The binder covered a largely helical surface of the late promoter transcription accessory protein from Caudoviricetes sp., where nonpolar side chains lie among charged ones. It was a 90-residue minibinder that presented its first and third helices to the target. All structures and outcomes described here were computed, and none was confirmed by experiment.

Target sequence: MKKKKTMPKFEEMELFSKQILFLAEKEELSYIDAVTEHCEKIGLEVEVAATLITPFLVSKISEEARRNNLIEKSPVLPI

Starting binder sequence: DDDDDDDDDEADRRRRKRILLLMLIVEAETSDFIRDRRQNGDDGDEIEEILELYQKFKDLGEQATKNPDDEDLYKKFIEALREILAKIAN

The predicted pose of the binder on its target:
Amino acid sequence: MKKKKTMPKFEEMELFSKQILFLAEKEELSYIDAVTEHCEKIGLEVEVAATLITPFLVSKISEEARRNNLIEKSPVLPI
Amino acid sequence: DDDDDDDDDEADRRRRKRILLLMLIVEAETSDFIRDRRQNGDDGDEIEEILELYQKFKDLGEQATKNPDDEDLYKKFIEALREILAKIAN
């Protein structure tokens, strides 16, 4: 297919956001983890992904960060 | 003779990606917040406080990216993240 005149940027951003929302719900991931997992699957650089994140998705990720959902607990190691 | 030492590298890579993405998101949120405050003729003390928090956050993110297995740096980065986002929300 001819992508020379490419899909408008906002359509790419909407598709990306829908994919992230779907992935987060399906796998019960945080939105930030859904973004990073999706980037790994398709080989997308995070810097490029950041240009595709809608303001709506930014708000969701910021809410998660404020709730301290982004600190992972280490496995408990016995002494 | 095939050891699985690469597991640590993958965990480090995932943390670096998380840190980078969070830094990009906070940069955008901070810029929008400051723009809104300046357009409303806002208090320069609040803007200065936000800029100081952002610089600390950015410095910690760069350090945590260079040392992704340092849990103390990562926790400090996340605490700085929460501080700046709390200021923006309030």

Initially, the binder's first helix lay against target residues including I32, V46, A50 and V58, and its third helix against S62, A65 and L70. Each mutant was compared with the working design, the best-ranked sequence up to that point. Mutations always refer to the binder.

The mutant I78L/A86D ranked higher than the starting design. In the third helix, leucine 78 kept the isoleucine's contact with target L70 but gave up I71. Alanine 86 had hardly reached target R66, whereas aspartate formed a salt bridge with it, and binder R15 gained another with target E72. The charge pairs plausibly helped, although the two mutations were not separated. Both entered the working design.

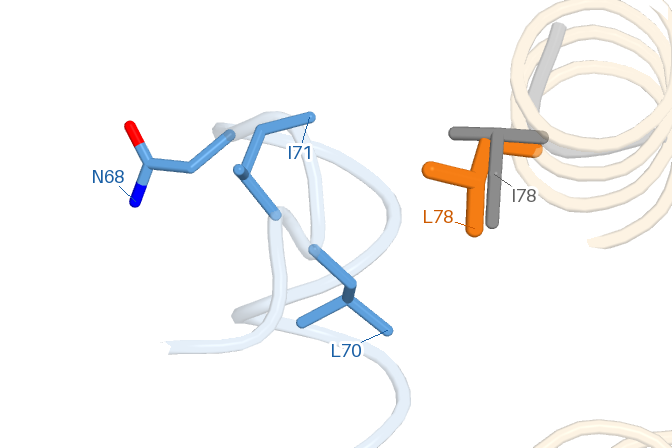
I78L near target N68, L70 and I71, with the old side chain in gray, the new one in orange and target residues in blue. These views use one predicted model apiece and draw its polar contacts as dashes; the description keeps to bonds found in a majority of the models.

L85F was predicted to boost binding and was carried forward. Leucine in this third-helix position had rested on target S62 and R66, and phenylalanine added A65. The broader ring probably covered this patch more fully, outweighing the contacts lost between binder K17 and target E40 and between binder I25 and target I61.

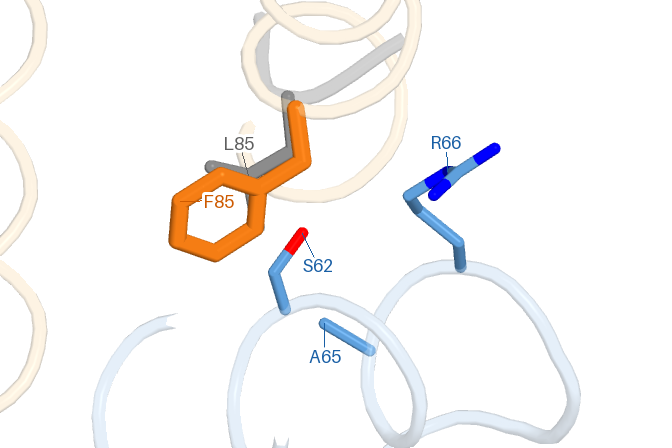
L85F beside target S62, A65 and R66.

L21I was strongly disfavored by the calculation. Leucine 21, in the first helix, had nestled among target I32, V35, V46 and A50, but with isoleucine the binder could not be placed reliably. The two are isomers, which suggests that shape mattered: isoleucine branches nearer the backbone and may fit this nonpolar site poorly.

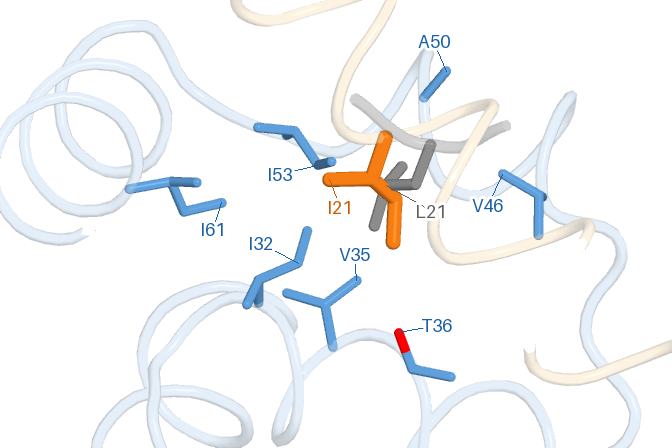
L21I among target I32, V35, T36, V46, A50, I53 and I61.

R82H ranked lower. Histidine preserved the arginine's contact with target R66 and added hydrogen bonds to the backbone of A65 and R66, but the salt bridge from binder D86 to R66 disappeared. The new bonds may have been a poor exchange for that charge pair.

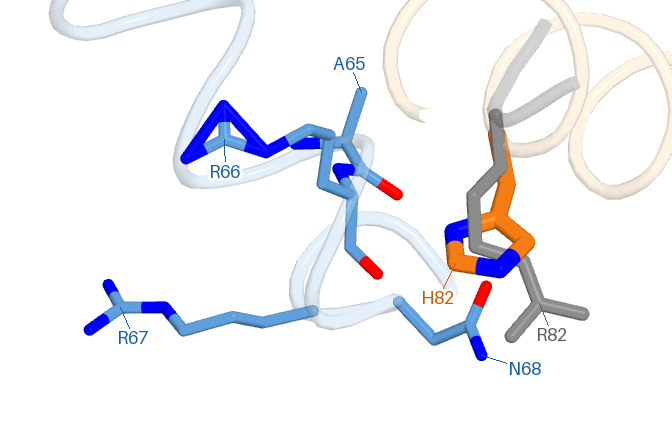
R82H next to target A65, R66, R67 and N68.

For R13N/F85I, the calculation predicted greatly diminished binding. Arginine 13 had only grazed target E40, and asparagine made no lasting contact. Isoleucine 85 still touched target S62, A65 and R66, though perhaps less fully than the ring. Elsewhere, binder R18 lost its packing on target I32 and its hydrogen bond to the L70 backbone, while binder I25 moved from target I53 to I61. Neither mutation could be blamed alone.

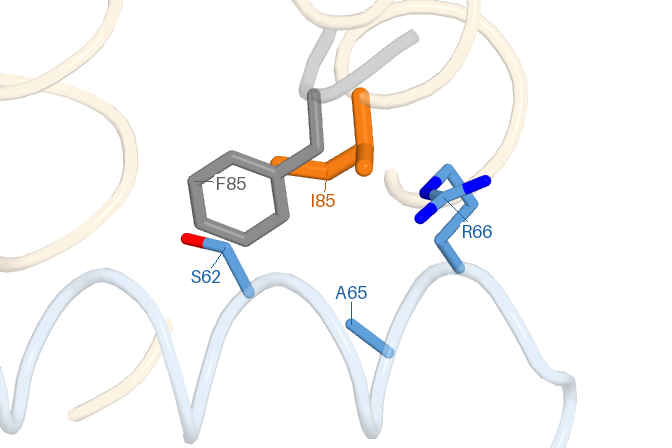
F85I beside target S62, A65 and R66.

L21A ranked far lower and yielded no dependable model of the complex. A methyl group presumably could not fill the space that leucine had occupied between target I32, V35, V46 and A50. Both reshaping and shortening this side chain had thus been costly.

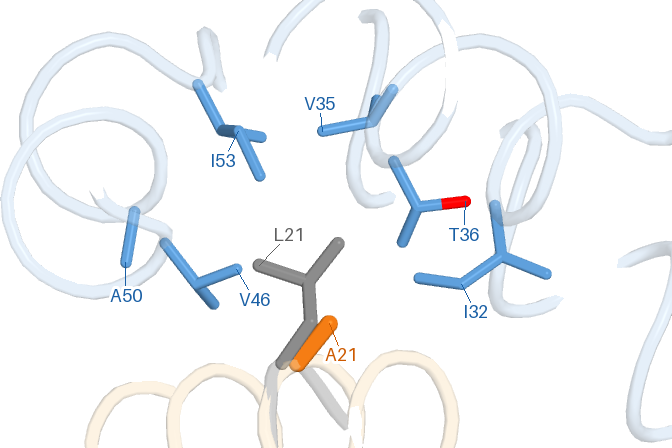
L21A, laid onto the earlier design's pose, with target I32, V35, T36, V46, A50 and I53.

K17L was predicted to diminish binding sharply. In the first helix, lysine had lain against target V46 while forming a salt bridge with E40, and the mutant's binding position was uncertain. Lysine's long carbon chain and charged tip may suit this border between nonpolar and acidic surface better than leucine does.

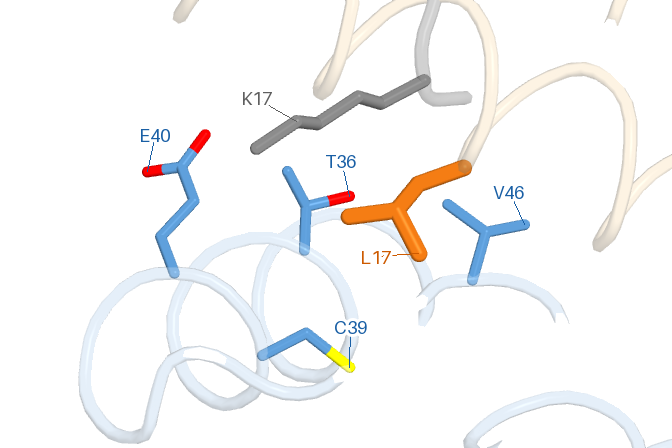
K17L near target T36, C39, E40 and V46.

K75V left the ranking essentially unchanged and was not kept. Neither lysine nor valine at this third-helix position made sustained contact with the target, consistent with a site outside the interface.

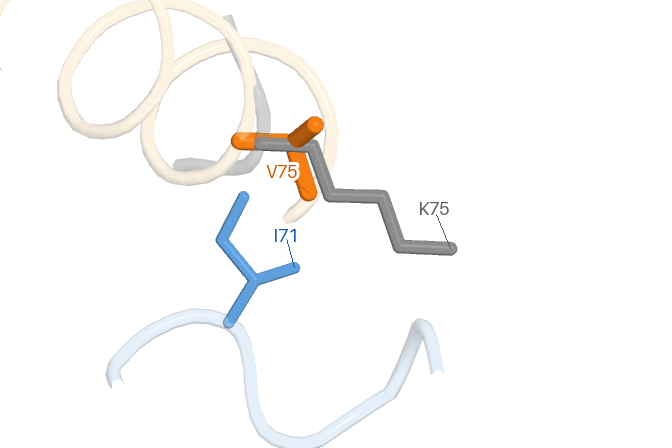
K75V with target I71.

The calculation favored L22Y/R82K. In the first helix, leucine 22 had touched target I32 and L70, whereas tyrosine spanned I32 and I61, and binder I25 regained contact with I61. Lysine 82 lay against target R66 as arginine had. Fuller coverage of the target's isoleucines may have offset the loss of the hydrogen bond from binder R18 to the target L70 backbone. Both mutations joined the working design.

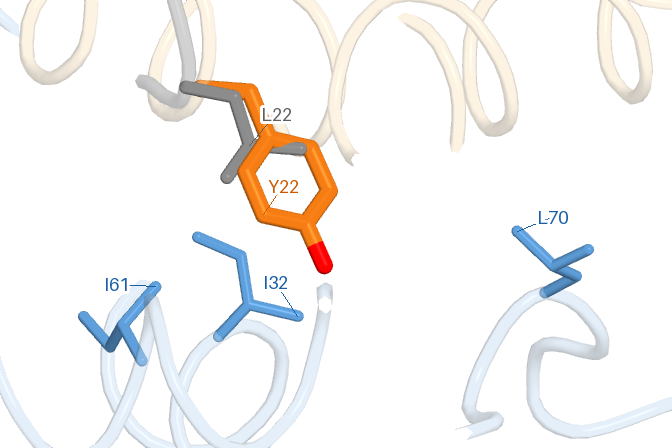
L22Y with target I32, I61 and L70.

L24S was predicted to diminish binding. Leucine had covered target V46, E47 and A50 from the first helix, but serine merely brushed the latter two, and binder L20 also lost V46. The small polar side chain probably left this mostly nonpolar patch exposed.

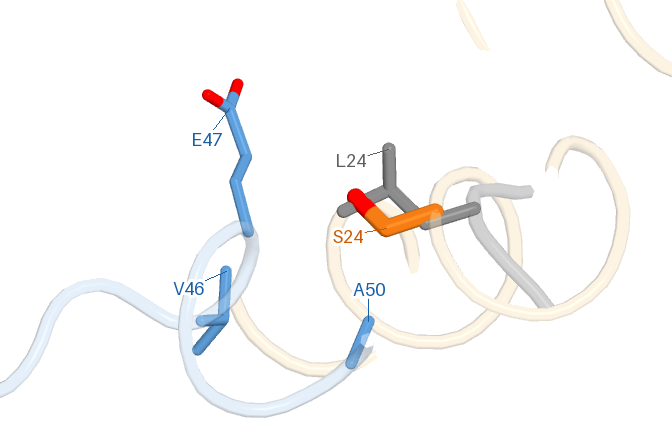
L24S facing target V46, E47 and A50.

K17L/R18K ranked well below the working design. Leucine 17 touched target C39 as well as V46, but lysine 18 retained neither the arginine's packing on target I32 nor its salt bridge with D33. The binder shifted, gaining a salt bridge from R14 to target E40 while its Y22 and L24 lost contacts. Keeping a positive charge at position 18 did not preserve the pairing, although K17L, already costly alone, could have accounted for the decline.

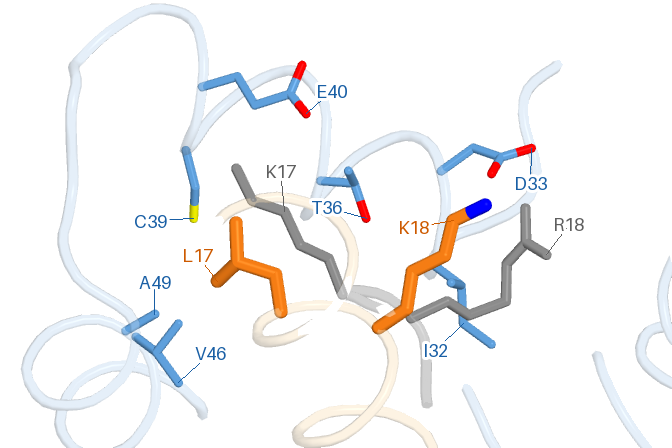
K17L/R18K with target I32, D33, T36, C39, E40, V46 and A49.

R14I/L21A was heavily disfavored. Position 14 had no persistent target contact with either side chain. Leucine 21 had by now been touching target I32, V35, T36 and V46, of which alanine kept only I32, and the binder moved. Given the result for L21A alone, the missing leucine was the likely cause.

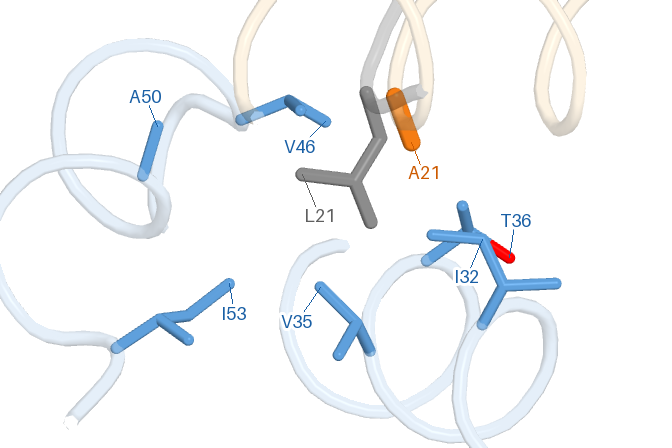
L21A among target I32, V35, T36, V46, A50 and I53.

With T65V/K82R, predicted binding stayed about level, and the working design was retained. Binder position 65, in the second helix, remained clear of the target, and arginine 82 touched target R66 just as lysine had, although binder L20 lost target V46. That arginine could return at little apparent cost suggested that L22Y had supplied the earlier gain.

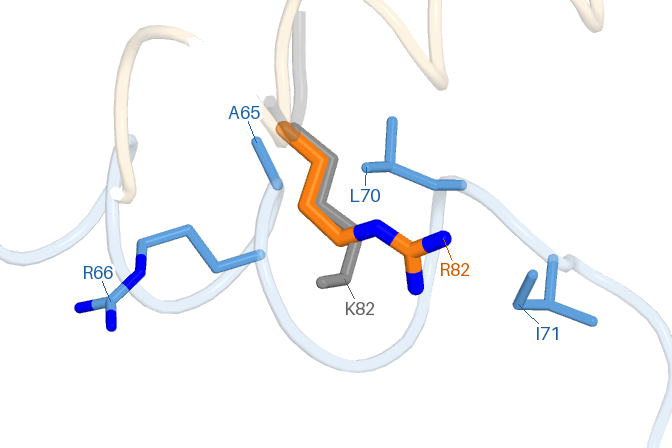
K82R near target A65, R66, L70 and I71.

L81I/F85S ranked much lower, with no trustworthy placement of the binder. Leucine 81 had rested on target A65, and phenylalanine 85 on S62, A65 and R66. Removing the ring while reshaping its neighbor probably undermined the third helix's packing, but their separate effects were unresolved.

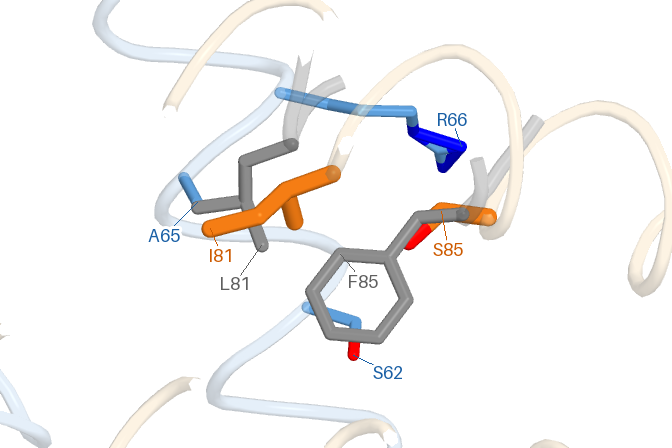
L81I/F85S with target S62, A65 and R66.

A large predicted loss of binding followed I25T/Y74E. Isoleucine 25 had bridged target I53 and I61, whereas the smaller, more polar threonine touched V58 instead. Tyrosine 74 had only skimmed target E72, and glutamate made no steady contact. Lost nonpolar packing offered one explanation, though the new negative charge may also have been unwelcome near E72.

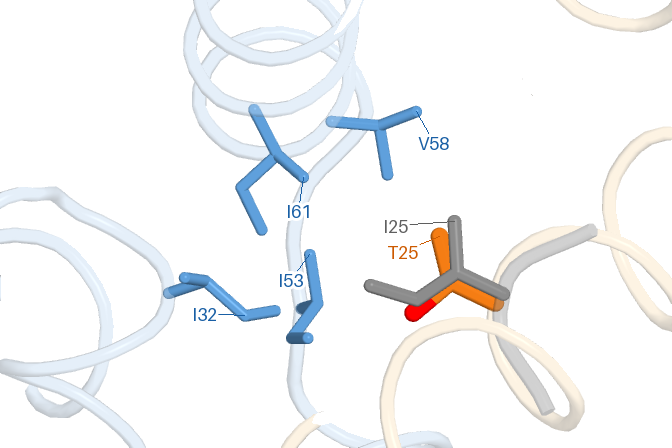
I25T with target I32, I53, V58 and I61.

R18Y/A89L was strongly disfavored by the calculation. Tyrosine 18 lay against target I32, D33 and T36, replacing the salt bridge to D33 with a hydrogen bond. Alanine 89 had scarcely touched target R66, and leucine reached V58, but binder L81 lost target A65 and binder F85 lost R66. Either the missing charge or the disturbed third helix could have been responsible.

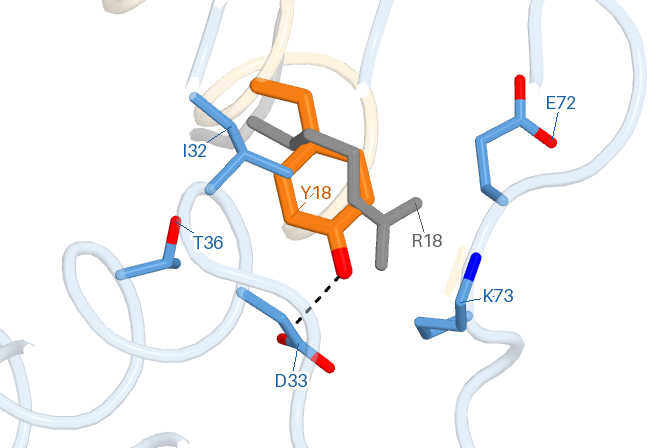
R18Y near target I32, D33, T36, E72 and K73.

R18Q/E29A ranked lower. Glutamine 18 hydrogen-bonded to target D33 and touched T36, giving up the salt bridge and the packing on I32. Alanine 29 lost the glutamate's contact with target V58, and binder Y22 and I25 both left target I61. A new salt bridge from binder R14 to target E40 apparently did not make up for these losses.

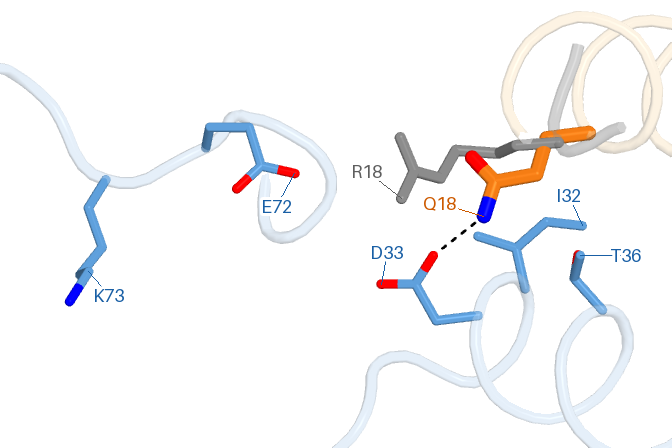
R18Q near target I32, D33, T36, E72 and K73.

R18Y/E71D was predicted to diminish binding substantially. Tyrosine again touched target I32, D33 and T36, with a hydrogen bond in place of the salt bridge. Aspartate 71 removed the glutamate's close approach to the like-charged target E72, and binder R14 paired with target E37 and E40, yet these changes did not rescue the mutant. Every replacement of R18 had lost the D33 salt bridge and ranked lower, which implicated the arginine, though it was never mutated alone.

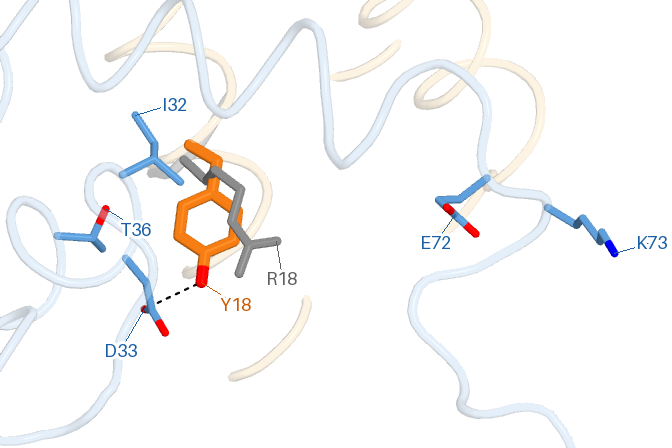
R18Y with target I32, D33, T36, E72 and K73.

The best design overall carried L22Y/I78L/R82K/L85F/A86D. It ranked far higher than the starting design, and its interface was predicted with confidence.

Final binder sequence: DDDDDDDDDEADRRRRKRILLYMLIVEAETSDFIRDRRQNGDDGDEIEEILELYQKFKDLGEQATKNPDDEDLYKKFLEALKEIFDKIAN

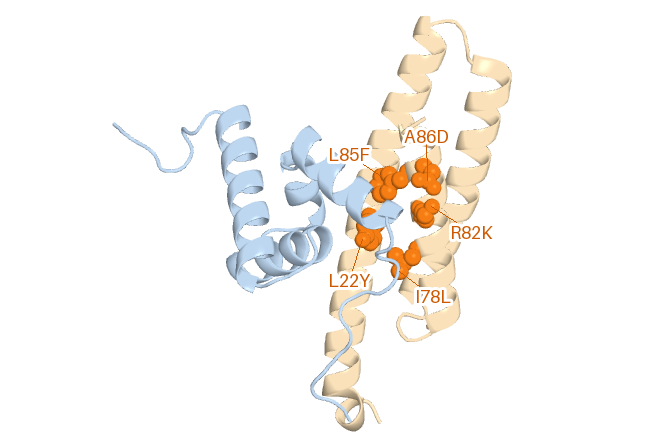
The final complex, with the target in pale blue, the binder in pale orange and side chains that differ from the start as orange spheres.

Overall, the predictions favored a nonpolar core bordered by complementary charges. On the binder's first helix, they favored leucine specifically at 21, among target I32, V35 and V46, and a sizeable nonpolar side chain at 24, over V46 and A50. Lysine was preferred to leucine at 17, near target E40. Paired mutations also supported tyrosine at 22 and isoleucine at 25 against target I61, and arginine at 18 opposite D33. On the third helix, the calculation favored phenylalanine at 85 over target S62, A65 and R66, with lysine or arginine rather than histidine at 82. Leucine 78 on target L70 and aspartate 86 opposite R66 were favored as a pair. The changes to avoid, by these predictions, were small, polar or beta-branched replacements for the core leucines and phenylalanine, and trading the salt bridges to target D33 or R66 for neutral hydrogen bonds.